# Refining a minibinder against a TraR/DksA family regulator

The target is a TraR/DksA family transcriptional regulator from *Thiocapsa*; the sequence shown may be one domain of it. The binder is a 65-residue minibinder.

Target sequence: MTSDPRTYGERLQSELDALIIDIAESNDAGGTVELDQTRVGRLSRMDAMQQQAMAKNTHERYGIRRRQIEAALARIEAGTFGLCCLCREPLDSERLDSDPAVVFCADCAEAREQERGQR

Starting binder sequence: SIAEKFIEWFKENYPEDYEQLQELIEAVEEMEEEGEENEKLEDLVEDFAIFLAGLFEKFVKKVNQ

Predicted complex (target, then binder):
Amino acid sequence: MTSDPRTYGERLQSELDALIIDIAESNDAGGTVELDQTRVGRLSRMDAMQQQAMAKNTHERYGIRRRQIEAALARIEAGTFGLCCLCREPLDSERLDSDPAVVFCADCAEAREQERGQR
Amino acid sequence: SIAEKFIEWFKENYPEDYEQLQELIEAVEEMEEEGEENEKLEDLVEDFAIFLAGLFEKFVKKVNQ
């Protein structure tokens, strides 16, 4: 069996493999940058602090995505992939084609946005 | 219990995520004591809840084999 059909599981695994590399690179970015410009001063220190905060946010976003992908792969193994985590109805194929890691159907996602907006 | 076995399995197989979960729990407790709201923290709680639910489904299926 050497067929290579695209499946949601293969897409998820490929994204995870690439993301592990990004995570490793983001760990390197936070502590090694030295500006090679001729001006070193207050503005340069403020820029470095902002870039360090942005690097931390990027690292956290990569961690969130990794967990989303691993959870989707676990749902495939469990046989529950493709069901909304709240209402348990099947997810639209268009949503799954766009992102196989989605966990809420459109109705549940909208309801959650309305709940958060009222807070 | 099955919940205790899952937690042991999670700690053994995802030790860094287990540590992050402990830190998240502590952060939530501090938020509740101070009476603050923190949207970023709430997003992380949801992220971990979805993650653990998916892993738990896989764990239960493997135990029943």

The target site combines helical residues from N57 to A78, R112 and R116 with loop residues such as T80, C85, R88, V103 and F104. It is rich in arginine, with small or greasy patches at I64, A71, A74, V103 and F104. The binder meets it mostly through its third helix, which carries acids near the arginines and hydrophobic residues near the patches.

Every pose and verdict below is a structure prediction model's opinion of the interface, not a laboratory result. Each candidate is compared with the parent sequence, the best design so far.

## E39→P, F48→V, G54→N, K61→R

All four changes sit on the binder's helix 3. In the parent sequence, E39 forms a salt bridge with the target's R116, F48 packs against R67, G54 lies near A71, A74 and R75, and K61 covers A78.

This candidate is predicted to weaken binding severely, and the parent sequence stays. The model settles on no reliable pose, so no new contacts can be read. Proline probably disturbs the helix while also removing the charge facing R116, but the four effects cannot be separated.

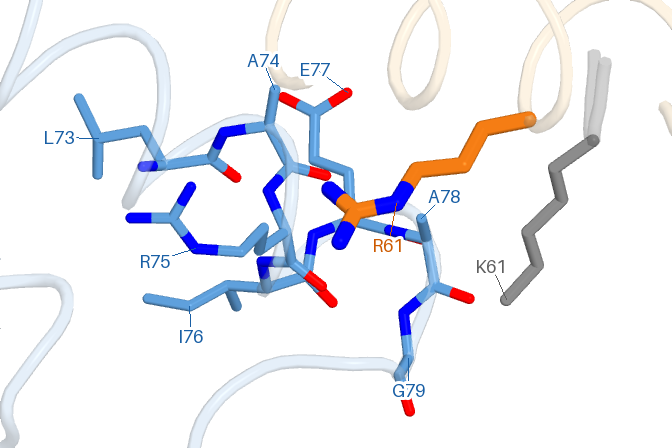
K61→R near the target's A74, E77 and A78, with the old side chain gray, the new one orange and target residues blue. The close-ups each come from a single predicted structure, whose polar contacts are dashed; only those that persist from model to model count as bonds in the text.

## E46→Y, L55→W, K61→V

E46 packs on the target's F104 and pairs with R112. L55 only grazes A74, while K61 lies over A78. The changes bring in two large aromatics and a shorter, uncharged side chain.

The modelled interface deteriorates sharply, leaving the parent sequence in place. The binder's placement is too uncertain to interpret in detail. Tyrosine cannot replace the negative charge beside R112, which may be part of the cost.

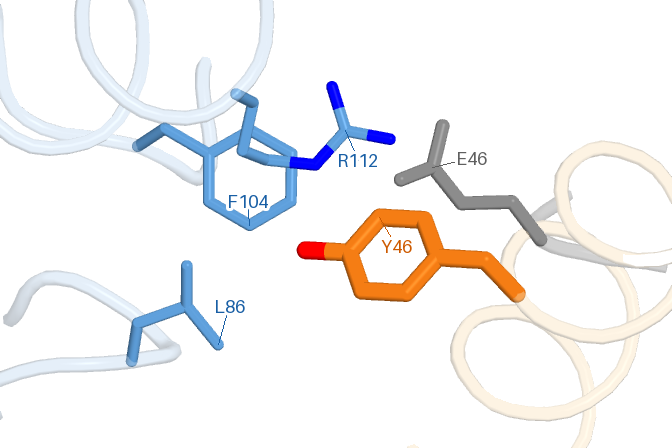
E46→Y beside the target's F104 and R112.

## K40→E, E46→D, K58→V

K40 sits loosely near the target's N57 and E60. E46 contacts F104 and R112, and K58 packs on A74 and E77 while pairing with E77. Here one charge flips, one acid shortens and one lysine becomes a small hydrophobic residue.

The predicted effect is negative, though not among the most severe, and the parent sequence is kept. The pose shifts: D46 pairs with R112 and R116 but loses F104, and V58 packs on A74 and R75. Aspartate's shorter side chain may explain the lost packing.

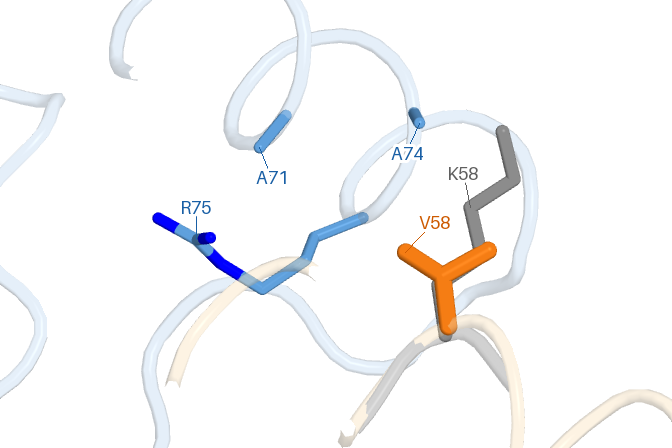
K58→V near the target's A71, A74 and R75.

## Y14→F, E39→P, L44→I, E57→Q

Y14, in a binder loop, hydrogen-bonds to the target's E70. On helix 3, E39 pairs with R116, L44 packs on I64, and E57 contacts T80 and forms a salt bridge with R88.

Together these changes are predicted to be highly damaging, so nothing carries forward. No trustworthy pose emerges. Glutamine is close to glutamate in size but lacks its charge, a plausible loss opposite R88; the other changes may matter as much.

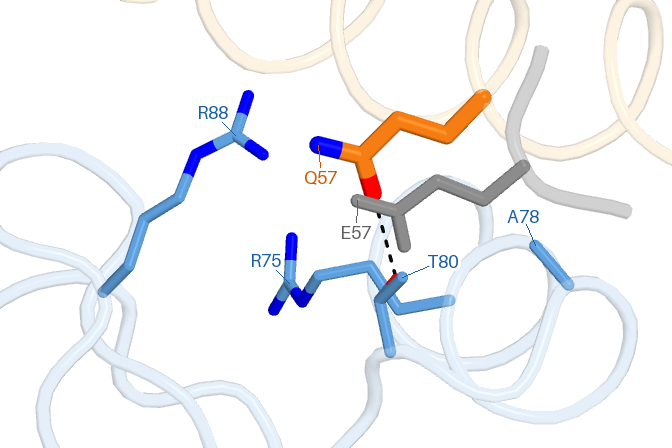
E57→Q near the target's R75, T80 and R88.

## E39→G, K40→R, L55→F, E57→Y

E39 and E57 again supply salt bridges, to the target's R116 and R88. K40 lies near N57 and E60, and L55 brushes A74. Both acids are replaced, while K40 keeps its positive charge.

Predicted binding falls steeply, and the parent sequence remains. The model cannot place this candidate with confidence. Losing two negative charges beside arginines is one likely contributor.

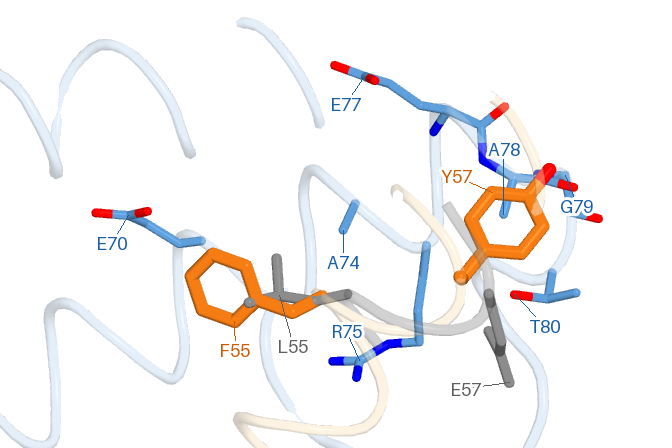
E57→Y and L55→F near the target's A74, R75 and T80.

## D43→E, F51→T, L55→A

D43 forms a salt bridge with the target's R116, F51 packs against R67, and L55 lies near A74. The acid is lengthened, and the two hydrophobic residues become smaller.

This candidate is predicted to diminish binding greatly; the parent sequence is unchanged. Its pose is unresolved. D43→E preserves charge, so the loss of hydrophobic bulk at 51 and 55 is a reasonable suspicion, not a demonstrated cause.

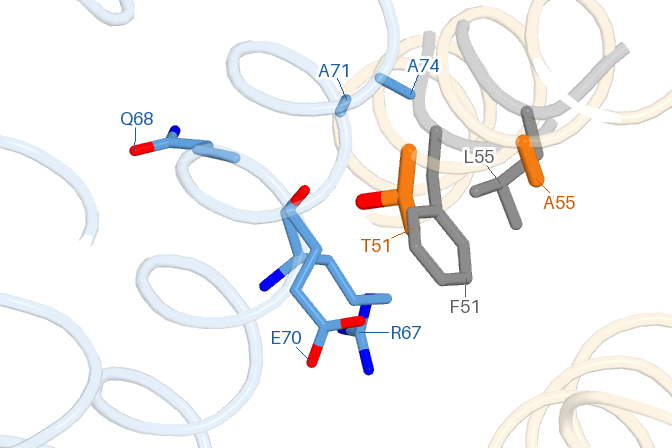
F51→T and L55→A near the target's R67, A71 and A74.

## K40→R, E46→R, L55→Q, K58→A

K40 approaches the target's N57 and E60, and E46 engages F104 and R112. L55 sits by A74, while K58 packs on A74 and E77 and pairs with E77.

The predicted effect is strongly negative, and the parent sequence holds. No dependable set of contacts results. E46→R puts a positive charge where the parent faces an arginine, so repulsion is a likely part of the problem.

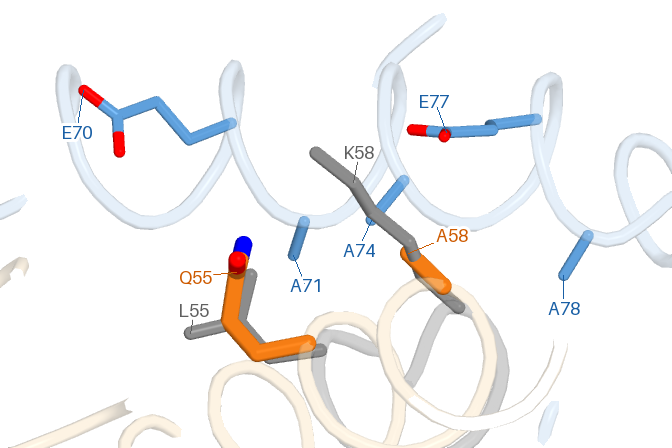
K58→A and L55→Q near the target's A74 and E77.

## D17→M, E57→V, K61→Q

D17, on binder helix 2, pairs with the target's R66 and R67. E57 reaches T80 and R88, and K61 packs on A78. All three changes remove charge.

The modelled interface becomes much worse, so the parent sequence is retained. Its geometry is too unsure to read. Without D17 and E57, the binder has two fewer acids to offer an arginine-rich surface, which probably hurts.

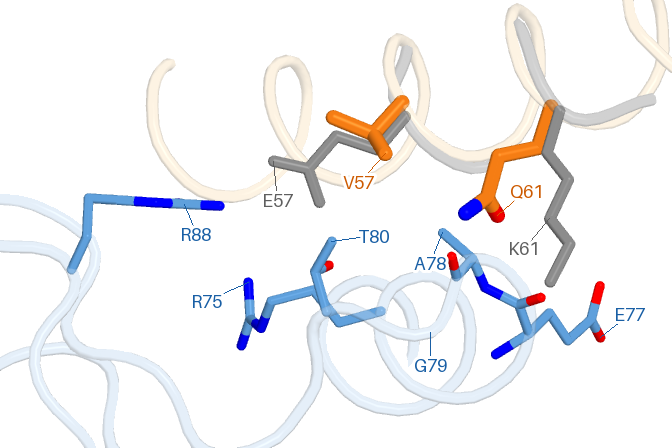
E57→V and K61→Q near the target's A78, T80 and R88.

## Q20→E, F51→Y, E57→L, K58→L

Q20, on helix 2, hydrogen-bonds to the target's R67, and F51 packs on the same arginine. E57 contacts T80 and R88; K58 contacts A74 and E77.

This combination is predicted to strengthen binding. All four changes carry forward into a new parent sequence. The pose shifts: E20 pairs with R67, Y51 still packs there, L57 packs on R75 and C85, and L58 covers A74 and R75. The added charge at 20 plausibly suits R67, but no single change can claim the gain.

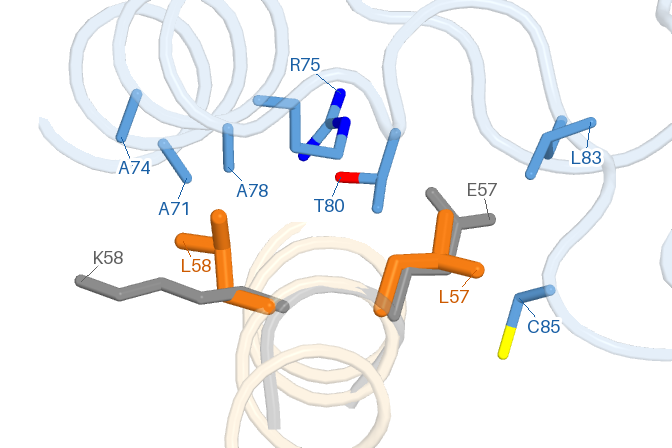
E57→L and K58→L near the target's A74, R75 and C85.

## D17→Y, L44→Y, E46→Q, G54→D

In the new parent, D17 packs on and pairs with the target's R67, L44 packs on E60 and R61, and E46 pairs with R112. G54 makes a backbone hydrogen bond to R75.

The candidate is predicted to bind far less well, and the parent sequence survives. Its pose cannot be trusted. Removing the charges of D17 and E46 likely weakens the match to the arginines, although the added bulk at 44 could also contribute.

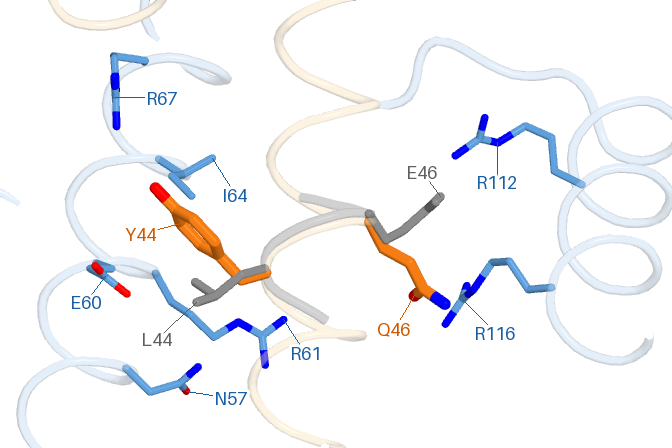
L44→Y and E46→Q near the target's E60, R61 and R112.

## I7→M, I50→F, G54→A

I7, on helix 1, has no steady target contact. I50 packs on the target's Q68, V103 and F104, while G54 keeps its backbone hydrogen bond to R75.

These changes are predicted to be severely damaging, so the parent sequence persists. In a shifted pose, F50 retains V103 and F104 and reaches C85 but loses Q68; A54 loses its hydrogen bond. Other contacts appear elsewhere, and the contacts alone do not explain so large a drop.

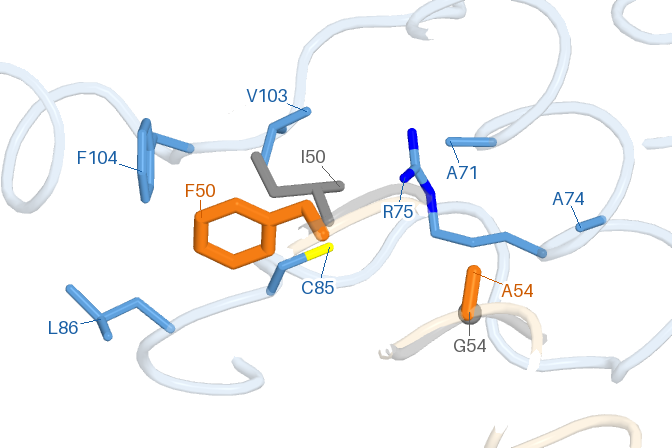
I50→F and G54→A near the target's R75, C85, V103 and F104.

## D17→T, E20→D, E42→H

D17 and E20 both form salt bridges with the target's R67, and E42 forms one with R119. The changes remove two acids and shorten the third.

Predicted binding drops dramatically; the parent sequence is not replaced. T17 still packs on and hydrogen-bonds to R67, and D20 keeps its salt bridge, but H42 has no steady contact. The missing charge at 17 and 42 may outweigh new packing by Y51 on Q68 and A71.

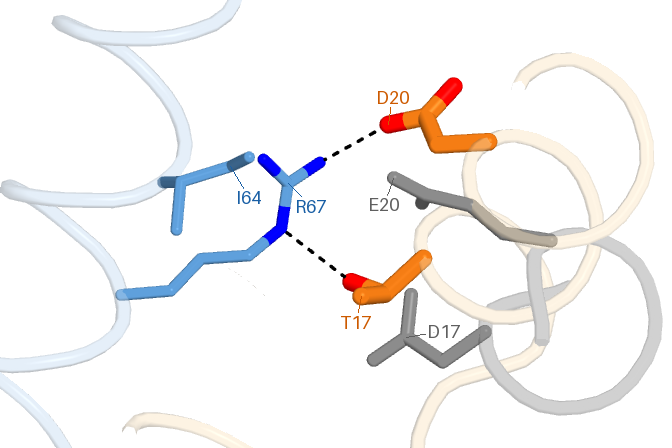
D17→T and E20→D near the target's I64 and R67.

## D17→E, L44→H, D47→Q, A53→W

D17 engages the target's R67, and L44 packs on E60 and R61. D47 pairs with R61, packs on I64 and makes a backbone hydrogen bond to Q68. A53 fits against C85, V103 and F104.

The modelled interface worsens drastically, with the parent sequence still preferred. E17 stays only loosely near R66 and R67, H44 packs on I64, and Q47 packs on I64 and Q68. W53 loses all steady contact, perhaps because it is too large for alanine's place.

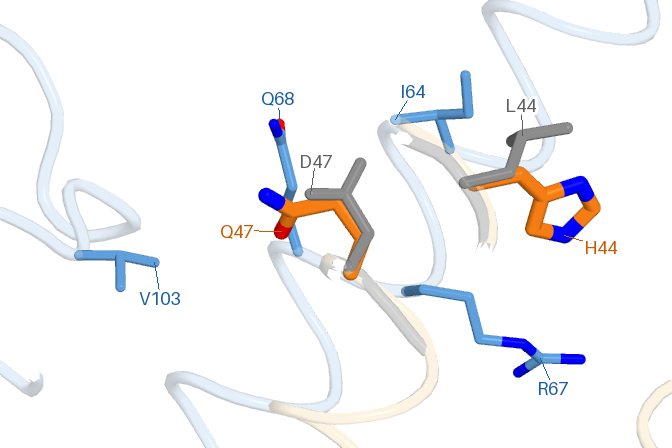
D47→Q and L44→H near the target's I64, R67 and Q68.

## Y14→K, G54→A, L57→E

Y14 no longer has a steady target contact in this parent. G54 makes its backbone hydrogen bond to R75, and L57 packs on R75 and C85. The last change restores the starting design's residue at 57.

The candidate is predicted to boost binding, and its three changes enter the parent sequence. E57 now pairs with R75 and R88, hydrogen-bonds to T80 and packs around them and C85. Its charge probably helps, though A54 and K14 arrive with it; A54 makes only loose contacts and K14 none that is steady.

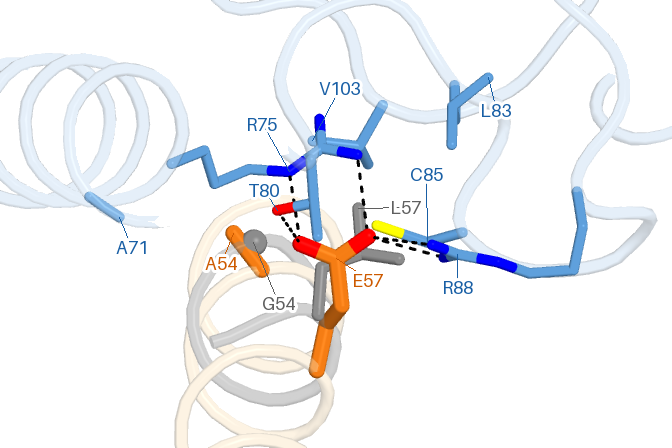
L57→E and G54→A near the target's R75, T80, C85 and R88.

## E46→Q, L58→Y, K61→R

E46 pairs with the target's R112 and R116, and L58 packs on A74 and R75. K61 packs on A78 and T80 and hydrogen-bonds to the backbone of A78.

The change set is predicted to weaken binding, short of a collapse, so the parent sequence remains. Q46 hydrogen-bonds to R112 and packs on F104, Y58 moves to E77, and R61 keeps only its packing on A78. Lost charge at 46 is one plausible cost among several.

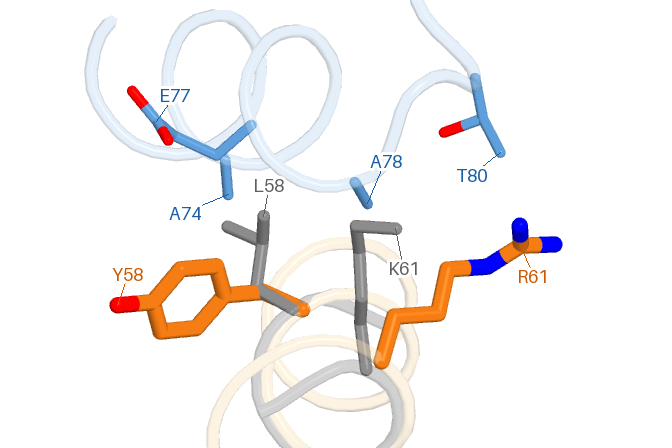
L58→Y and K61→R near the target's A74, E77, A78 and T80.

## D17→E, E57→N, L58→F

D17 packs on and pairs with the target's R67. E57 holds R75, T80, C85 and R88, while L58 covers A74 and R75.

The predicted effect is heavily negative, and the parent sequence stands. E17 pairs with R66 but sits near the like-charged E70, N57 barely reaches A78, and F58 packs on E77. The shorter, uncharged asparagine cannot replace E57's salt bridges, a likely but not isolated cause.

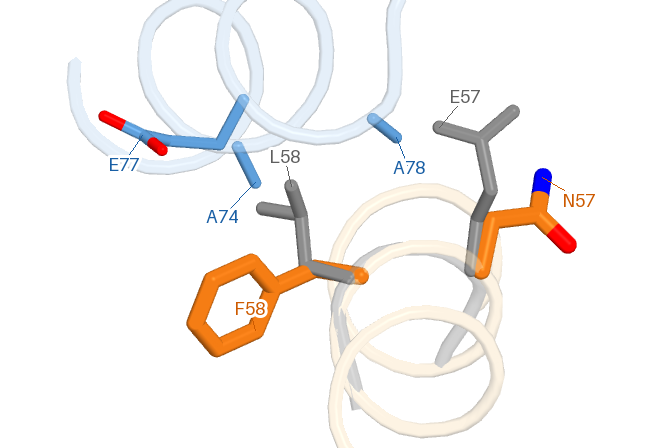
E57→N and L58→F near the target's A74, E77 and A78.

## E34→G, Y51→H, V63→I

E34 and V63 have no steady target contact. Y51 packs against the target's R67.

This candidate is predicted to harm binding badly, so the parent sequence is kept. H51 still packs on R67 and gains a hydrogen bond to E70, while E46 loses its salt bridge with R116 as the pose shifts. These contacts do not clearly account for the size of the decline.

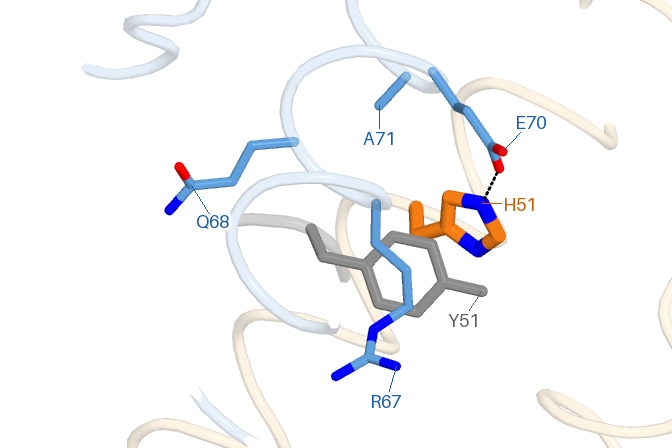
Y51→H near the target's R67, Q68, E70 and A71.

## The best design

The best design overall is the parent sequence created by Y14→K, G54→A and L57→E. Compared with the start, it carries Y14→K, Q20→E, F51→Y, G54→A and K58→L, with E57 back in place. It is predicted to bind far better than the starting design.

Final binder sequence: SIAEKFIEWFKENKPEDYEELQELIEAVEEMEEEGEENEKLEDLVEDFAIYLAALFELFVKKVNQ

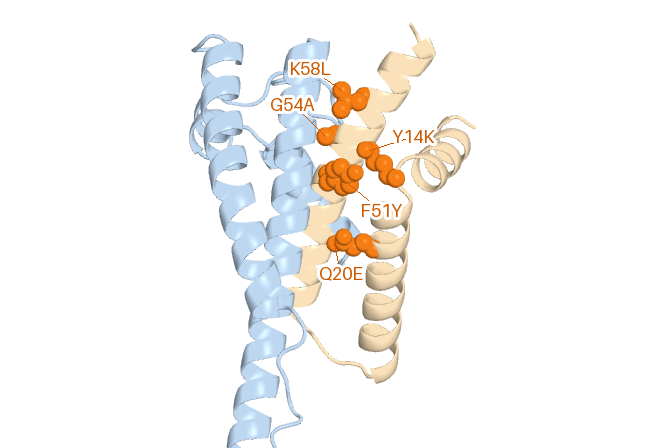
The whole final complex, with the target pale blue, the binder pale orange and side chains that differ from the start shown as orange spheres.

## What this target wants from a binder

The predictions favor acids facing the target's arginines: D17 and E20 at R67, E46 at R112 and R116, and E57 at R75 and R88. Every replacement tried at 17 or 46 appears in a weaker candidate, even those that keep the charge, so length may matter too. Position 57 is less absolute: leucine appears in one improved combination, but glutamate's return accompanies a further gain.

Between the acids, the predictions favor hydrophobic or small residues: L44 near E60 and R61, I50 near V103 and F104, A53 near C85 and F104, and L58 over A74 and R75. Aromatic Y51 suits R67, while K61 serves A78 and T80. At 54, alanine appears in both a failure and a success, so its own effect is unsettled.

The predictions caution against losing acids beside arginines, placing positive charge at 46, crowding 53 with tryptophan, and putting proline at 39. Because these changes came in groups, each is a lead to test singly, not a rule.